# Nanobody swaps against ribosome-binding factor A

The target is ribosome-binding factor A from an Armatimonadota bacterium.

Target sequence: MTRRQERVSELIRSVMSDILLREARDPRFGFLTVTEVKISADLRDATIFVSVLGEHEQAEDALRALKGATGYIRCELAKRAGLRVVPVLNFRLDPSAEHSARVLELLEKIRREEQTESATSGSGSESSETAE

Starting nanobody, numbered sequentially: QVQLQESGGGLVQAGGSLRLSCTYSGQGVFILRLGWFRQAPGKERETVATITVLGGITQYADAVKGRFTISRDNAKDTVYLEMNSLKPEDTAVYYCASLAEYYDGYLYFNWGQGTQVTVSS

Modelled complex:
Amino acid sequence: MTRRQERVSELIRSVMSDILLREARDPRFGFLTVTEVKISADLRDATIFVSVLGEHEQAEDALRALKGATGYIRCELAKRAGLRVVPVLNFRLDPSAEHSARVLELLEKIRREEQTESATSGSGSESSETAE
Amino acid sequence: QVQLQESGGGLVQAGGSLRLSCTYSGQGVFILRLGWFRQAPGKERETVATITVLGGITQYADAVKGRFTISRDNAKDTVYLEMNSLKPEDTAVYYCASLAEYYDGYLYFNWGQGTQVTVSS
């Protein structure tokens, strides 16, 4: 990815996290976090990967709530980024973040990066769990 | 990082009660949500009950409504699951989980080790 793609991806992830923080009292979102944002080379399409704790039906309900908020999210992106064209947002479930071994690896990577740098991006959840 | 420790699991007869506890700790994090999840052998992990830290808003799975109560004691940094009228179908490993904002501004999940609840008929 180019530096411009990385910057826009990080901005989208930041905006999403702020929205989830503001909606902390809204039960529709549940236990939901953004694990990754991929943006196209022309910056017109963004895929937002989310992880949702719970059974599949609850994950689908959370995804539906996000899709219903797309207009709001794009408006916030326009305000913060000053983008002439706000990318189309595509939300996808990220099943890899539910596997404990992979989550533990991501958490260890974040911890090492914290010890060597002031701030860095990270994702995933932790704990010892069986695969589903 | 958020650290979570469950206790209070065990063997109980159908119709009985148990109280699960989960102590949570973390430096430099802001916990948004706490919850109890469960996983029976061969089944996917499912939500049992959740509580928001701001406002104390609770949610329950349909299967446990009216029987289970989630609550939080801020002074003890502890979240509870009061389980009444237990059924064999409630047999599972119960996990405490958090959703928290870390120092990088992003949201992460954390899990406890789990505590076994077994309800005999």

All structures and binding effects here are computed rather than measured.

## E to Y at position 101, Y to D at 103, L to I at 107, F to H at 109

In the binder's CDR3, E101 touches target L21, Y103 grazes target I110, and L107 meets target L20 and T33. F109 covers target F31, L32, T33, S51 and L53. What do these four swaps do?

Prediction: The variant is superior by the score and becomes the working design. Y101 and I107 keep their predecessors' contacts and add target S17, while D103 has no steady partner. H109 leaves target F31 and L32 but hydrogen-bonds to S51. The pose shifts, parting binder E46 from like-charged target E55. The added packing and hydrogen bond may help, but no swap can be credited alone.

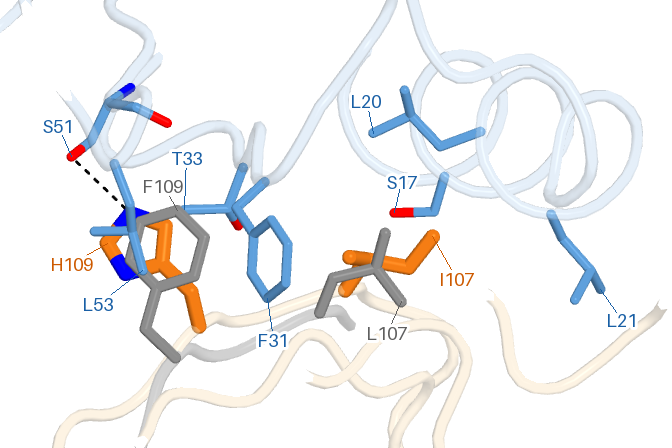
F to H at position 109 and L to I at 107 (old side chains gray, new orange), with target S17, L20, T33 and S51 in blue. Throughout, dashed lines are the polar contacts of just the one model drawn; the discussion ignores those that don't recur across predictions.

## Y to R at position 106

Y106 in CDR3 lies against target helix residues R13 and S14. Can arginine take its place?

Prediction: Binding is greatly diminished, and no reliable pose emerges. A positive charge beside target R13 probably replaces aromatic packing with repulsion.

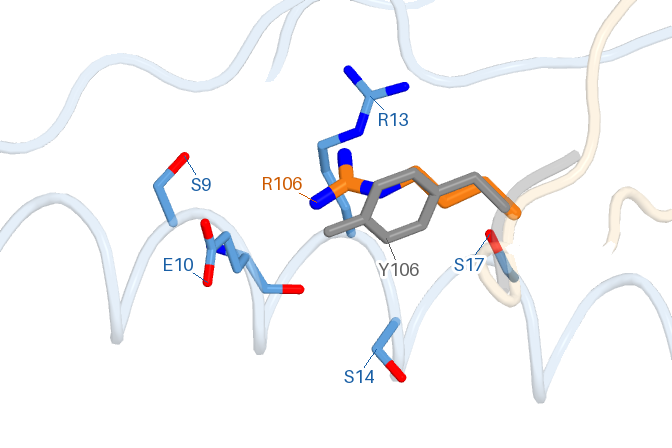
Y to R at position 106, overlaid on the earlier pose near target R13 and S14.

## R to I at position 33, L to I at 34, L to Y at 99, Y to W at 106

R33 in CDR1 hydrogen-bonds to the target backbone at D26 and G30. Binder R33, L99 and, faintly, L34 touch target F31, while Y106 meets target R13 and S14. How does this combination fare?

Prediction: It is far inferior by the score, with no dependable pose. Isoleucine cannot make arginine's side-chain hydrogen bonds, though any of the swaps could contribute.

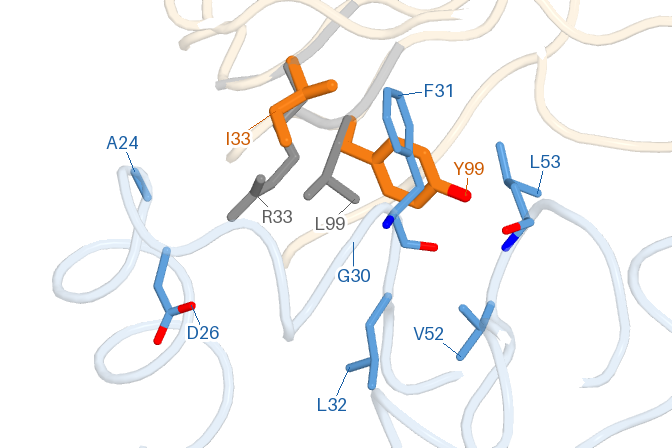
R to I at position 33 and L to Y at 99, overlaid on the earlier pose near target D26, G30 and F31.

## I to Y at position 107

I107 in CDR3 rests on target S17 and L20, and its backbone hydrogen-bonds to target T33. What happens with tyrosine?

Prediction: The swap sharply diminishes binding and leaves the pose uncertain. The ring may be too large for this spot between helix and strand.

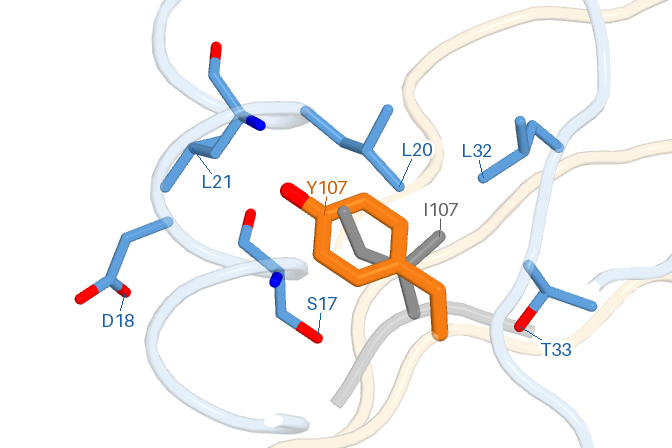
I to Y at position 107, overlaid on the earlier pose near target S17, L20 and T33.

## R to P at position 33

Binder R33 bonds to the backbone of target D26 and G30 and leans on F31. What does proline do here?

Prediction: This variant is far inferior by the score and cannot be placed reliably. Proline lacks arginine's hydrogen-bond donors and may also distort CDR1.

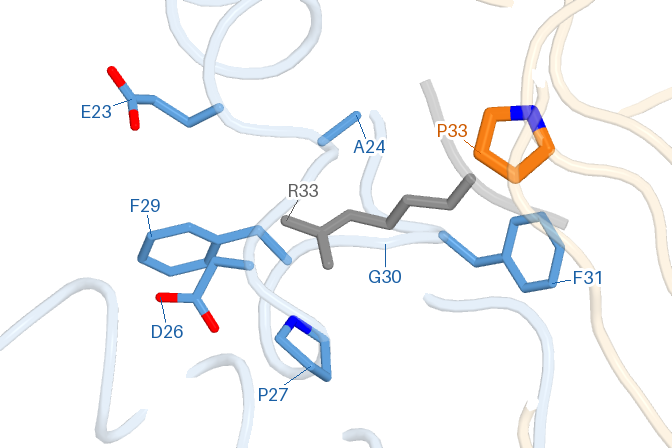
R to P at position 33, with target D26, G30 and F31.

## A to S at position 100, Y to E at 101, Y to R at 106, Y to K at 108

In CDR3, A100 has no steady partner, Y101 touches target S17 and L21, Y106 meets target R13 and S14, and Y108 brushes target R13 and T33. How does a more polar loop perform?

Prediction: Binding is strongly diminished, without a credible pose. Arginine at 106, already harmful alone, could be enough to explain it.

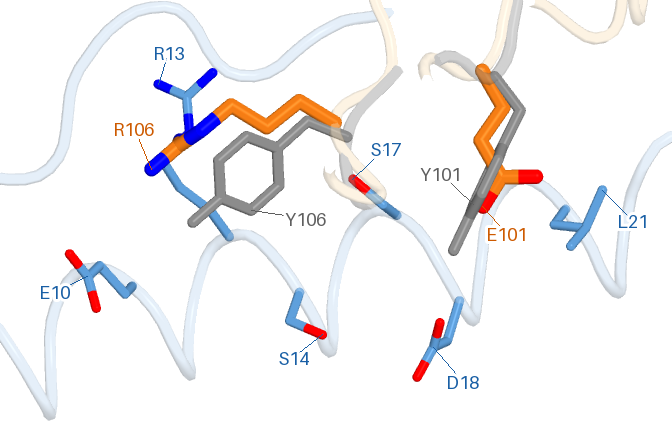
Y to R at position 106 and Y to E at 101, overlaid on the earlier pose near target R13, S17 and L21.

## R to V at position 33, S to Q at 98, L to M at 99, Y to R at 108

Binder R33 bonds to the target backbone and joins L99 on target F31. S98 grazes that ring, and Y108 skims target R13 and T33. What follows from replacing all four?

Prediction: By the score, the result is far inferior, and its pose is unresolved. Losing R33's bonds is one plausible cause among several.

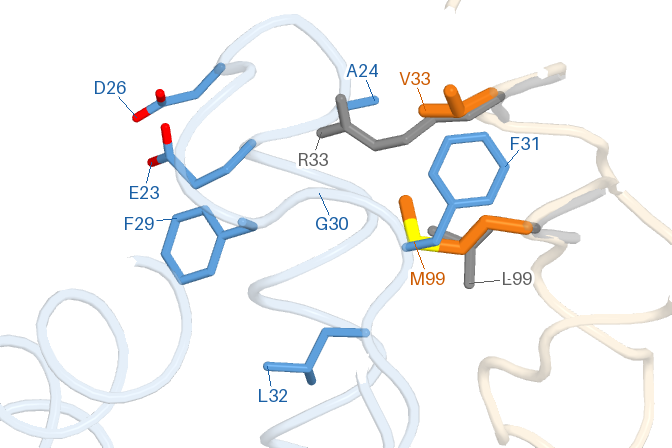
R to V at position 33 and L to M at 99, overlaid on the earlier pose near target D26, G30 and F31.

## I to E at position 107

Binder I107 sits against target S17 and L20. Does glutamate suit this site?

Prediction: Glutamate greatly diminishes binding, and no trustworthy pose remains. Burying a charge against target L20 is probably costly. Taken with the tyrosine result, this suggests a preference for medium-sized aliphatic side chains.

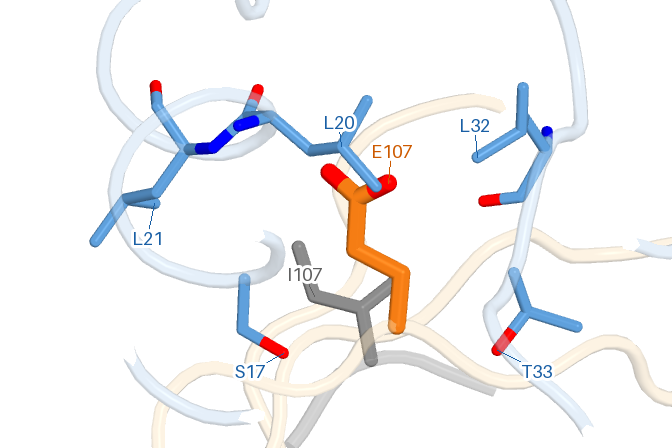
I to E at position 107, overlaid on the earlier pose near target S17, L20 and T33.

## G to M at position 105

G105 in CDR3 only brushes target S14 and S17. What does adding a side chain do?

Prediction: The variant is far inferior by the score. M105 reaches target E10 and R13, and its backbone bonds to S17, but binder L54 loses target R25. These contacts do not readily explain so large a drop; the loop may need glycine's flexibility.

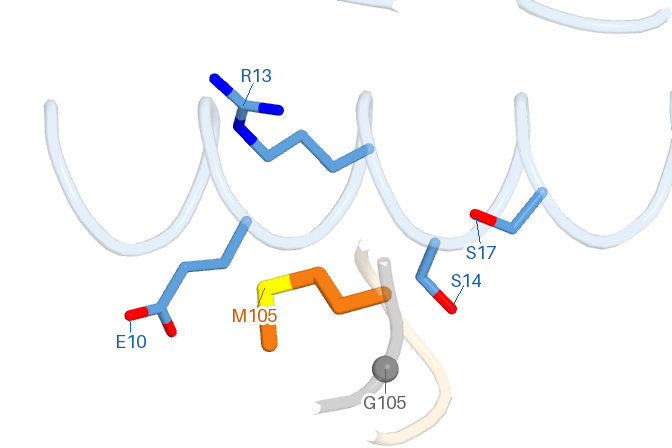
G to M at position 105 near target E10, R13 and S17, with the old binder overlaid on the new pose.

## H to V at position 109

H109 in CDR3 touches target T33, S51 and L53, hydrogen-bonding to S51. How does valine compare?

Prediction: The two are about level by the score, so the working design keeps histidine. V109 touches only target L53. Binder G105 gains a backbone bond to target S17, while I107 loses its bond to target T33. Binder F37 and T47 lose target G54 and Q58, respectively. The bond to S51 appears dispensable.

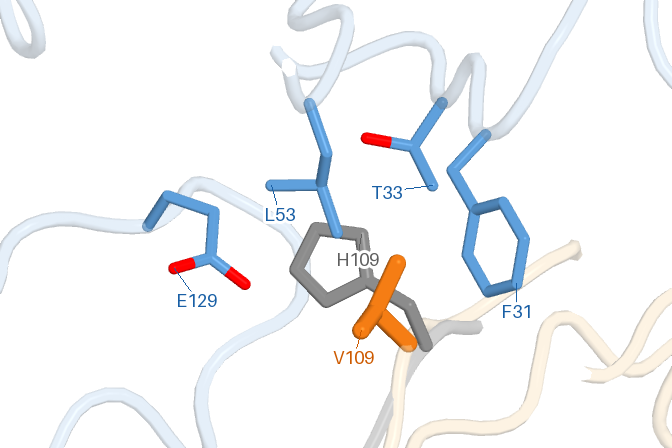
H to V at position 109 near target T33 and L53, with the old binder overlaid on the new pose.

## G to M at position 35

G35 in CDR1 makes glancing contact with target F31. Is there room for methionine?

Prediction: Binding is severely diminished, with no convincing pose. Glycine probably leaves space for the target's ring that methionine would fill.

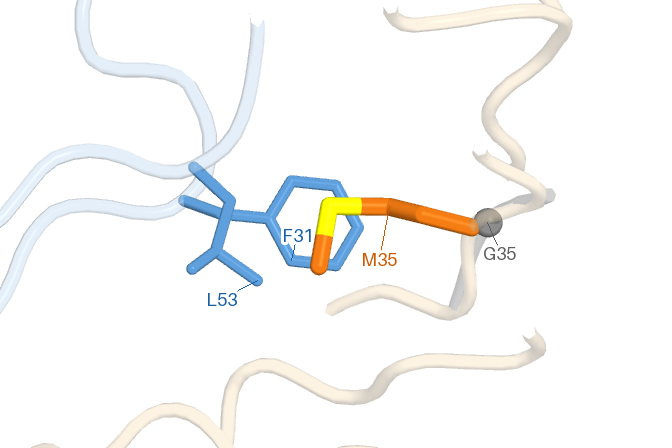
G to M at position 35, overlaid on the earlier pose near target F31 and L53.

## R to K at position 33, A to F at 97, G to V at 105, Y to H at 108

Binder R33 bonds to target D26 and G30. The others touch lightly: A97 at target F31 and L53, G105 at target S14 and S17, and Y108 at target R13 and T33. What is the joint effect?

Prediction: This set is far inferior by the score and yields no reliable pose. Lysine may not reproduce arginine's bonds, and added bulk at 97 or 105 may crowd the interface.

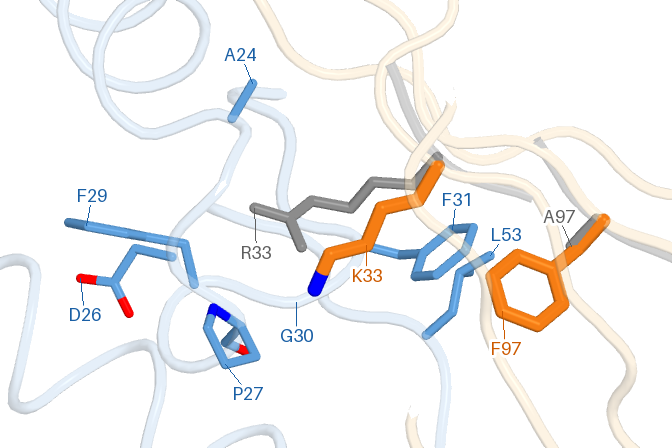
R to K at position 33 and A to F at 97, overlaid on the earlier pose near target D26, F31 and L53.

## F to I at position 30

F30 in CDR1 rests against target L21. What changes with isoleucine?

Prediction: The swap boosts binding and enters the working design. I30 has no steady target contact, so the contacts do not explain the gain.

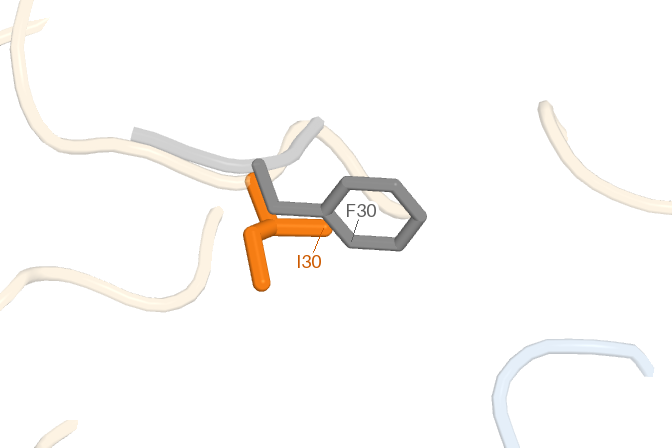
F to I at position 30, with the old binder overlaid on the new pose and no target residue close enough to draw.

## G to I at position 35, A to G at 97, Y to E at 106, Y to G at 108

Binder G35 and A97 graze target F31, Y106 lies on target R13 and S14, and Y108 skims target R13 and T33. Where do these swaps lead?

Prediction: They greatly diminish binding, and the pose is uncertain. Glutamate could pair with target R13, but crowding at 35 or the loss of two rings may outweigh that.

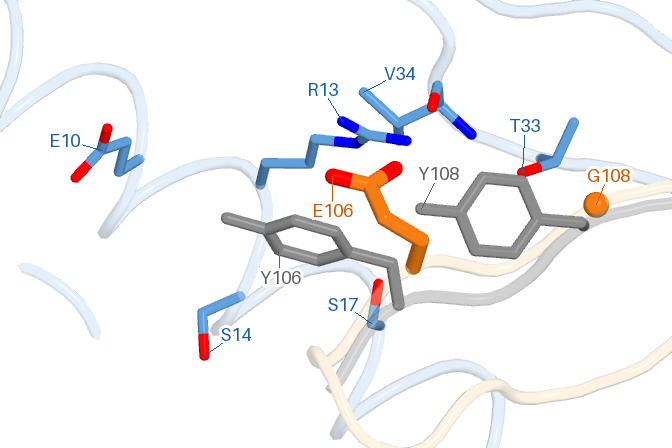
Y to E at position 106 and Y to G at 108, overlaid on the earlier pose near target R13, S14 and T33.

## L to F at position 32, L to F at 99, Y to M at 101, Y to F at 108

Binder L32 and Y101 share target L21, L99 meets target F31, and Y108 brushes target R13 and T33. Do other hydrophobic shapes serve?

Prediction: The variant proves far inferior by the score, lacking a dependable pose. Rings may overfill the leucine sites, although no swap is tested alone.

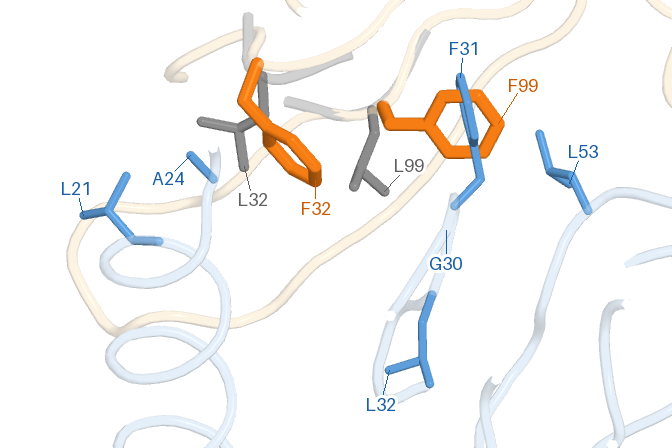
L to F at positions 32 and 99, overlaid on the earlier pose near target L21 and F31.

## What does this target want from a binder?

The best design carries I30, Y101, D103, I107 and H109. It is far superior to the start by the score, and its interface is predicted with moderate confidence.

Final sequence: QVQLQESGGGLVQAGGSLRLSCTYSGQGVIILRLGWFRQAPGKERETVATITVLGGITQYADAVKGRFTISRDNAKDTVYLEMNSLKPEDTAVYYCASLAYYDDGYIYHNWGQGTQVTVSS

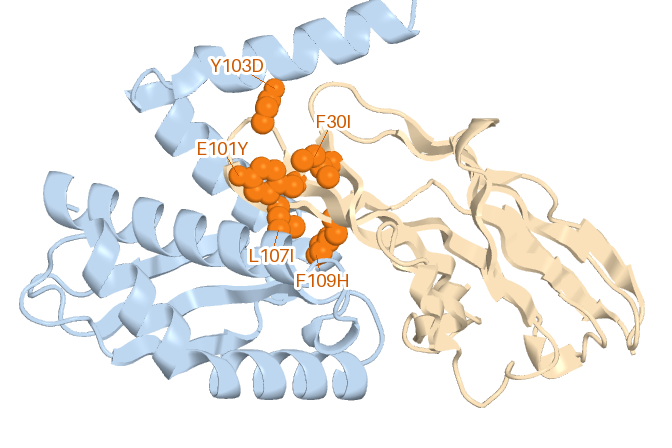
The final complex, with the target pale blue, the binder pale orange and changed side chains as orange spheres.

The predictions favor binder R33 for bonding to the target loop's backbone, with F37, T50 and L99 around target F31. Along the target helix, they favor aromatic Y106 against target R13, aliphatic I107 against target L20, and L32 and Y101 against target L21. Position 109 accepts histidine or valine, and isoleucine is preferred to phenylalanine at 30.

They argue against proline at 33, arginine at 106, tyrosine or glutamate at 107, and methionine in place of either G35 or G105, even where it adds contacts.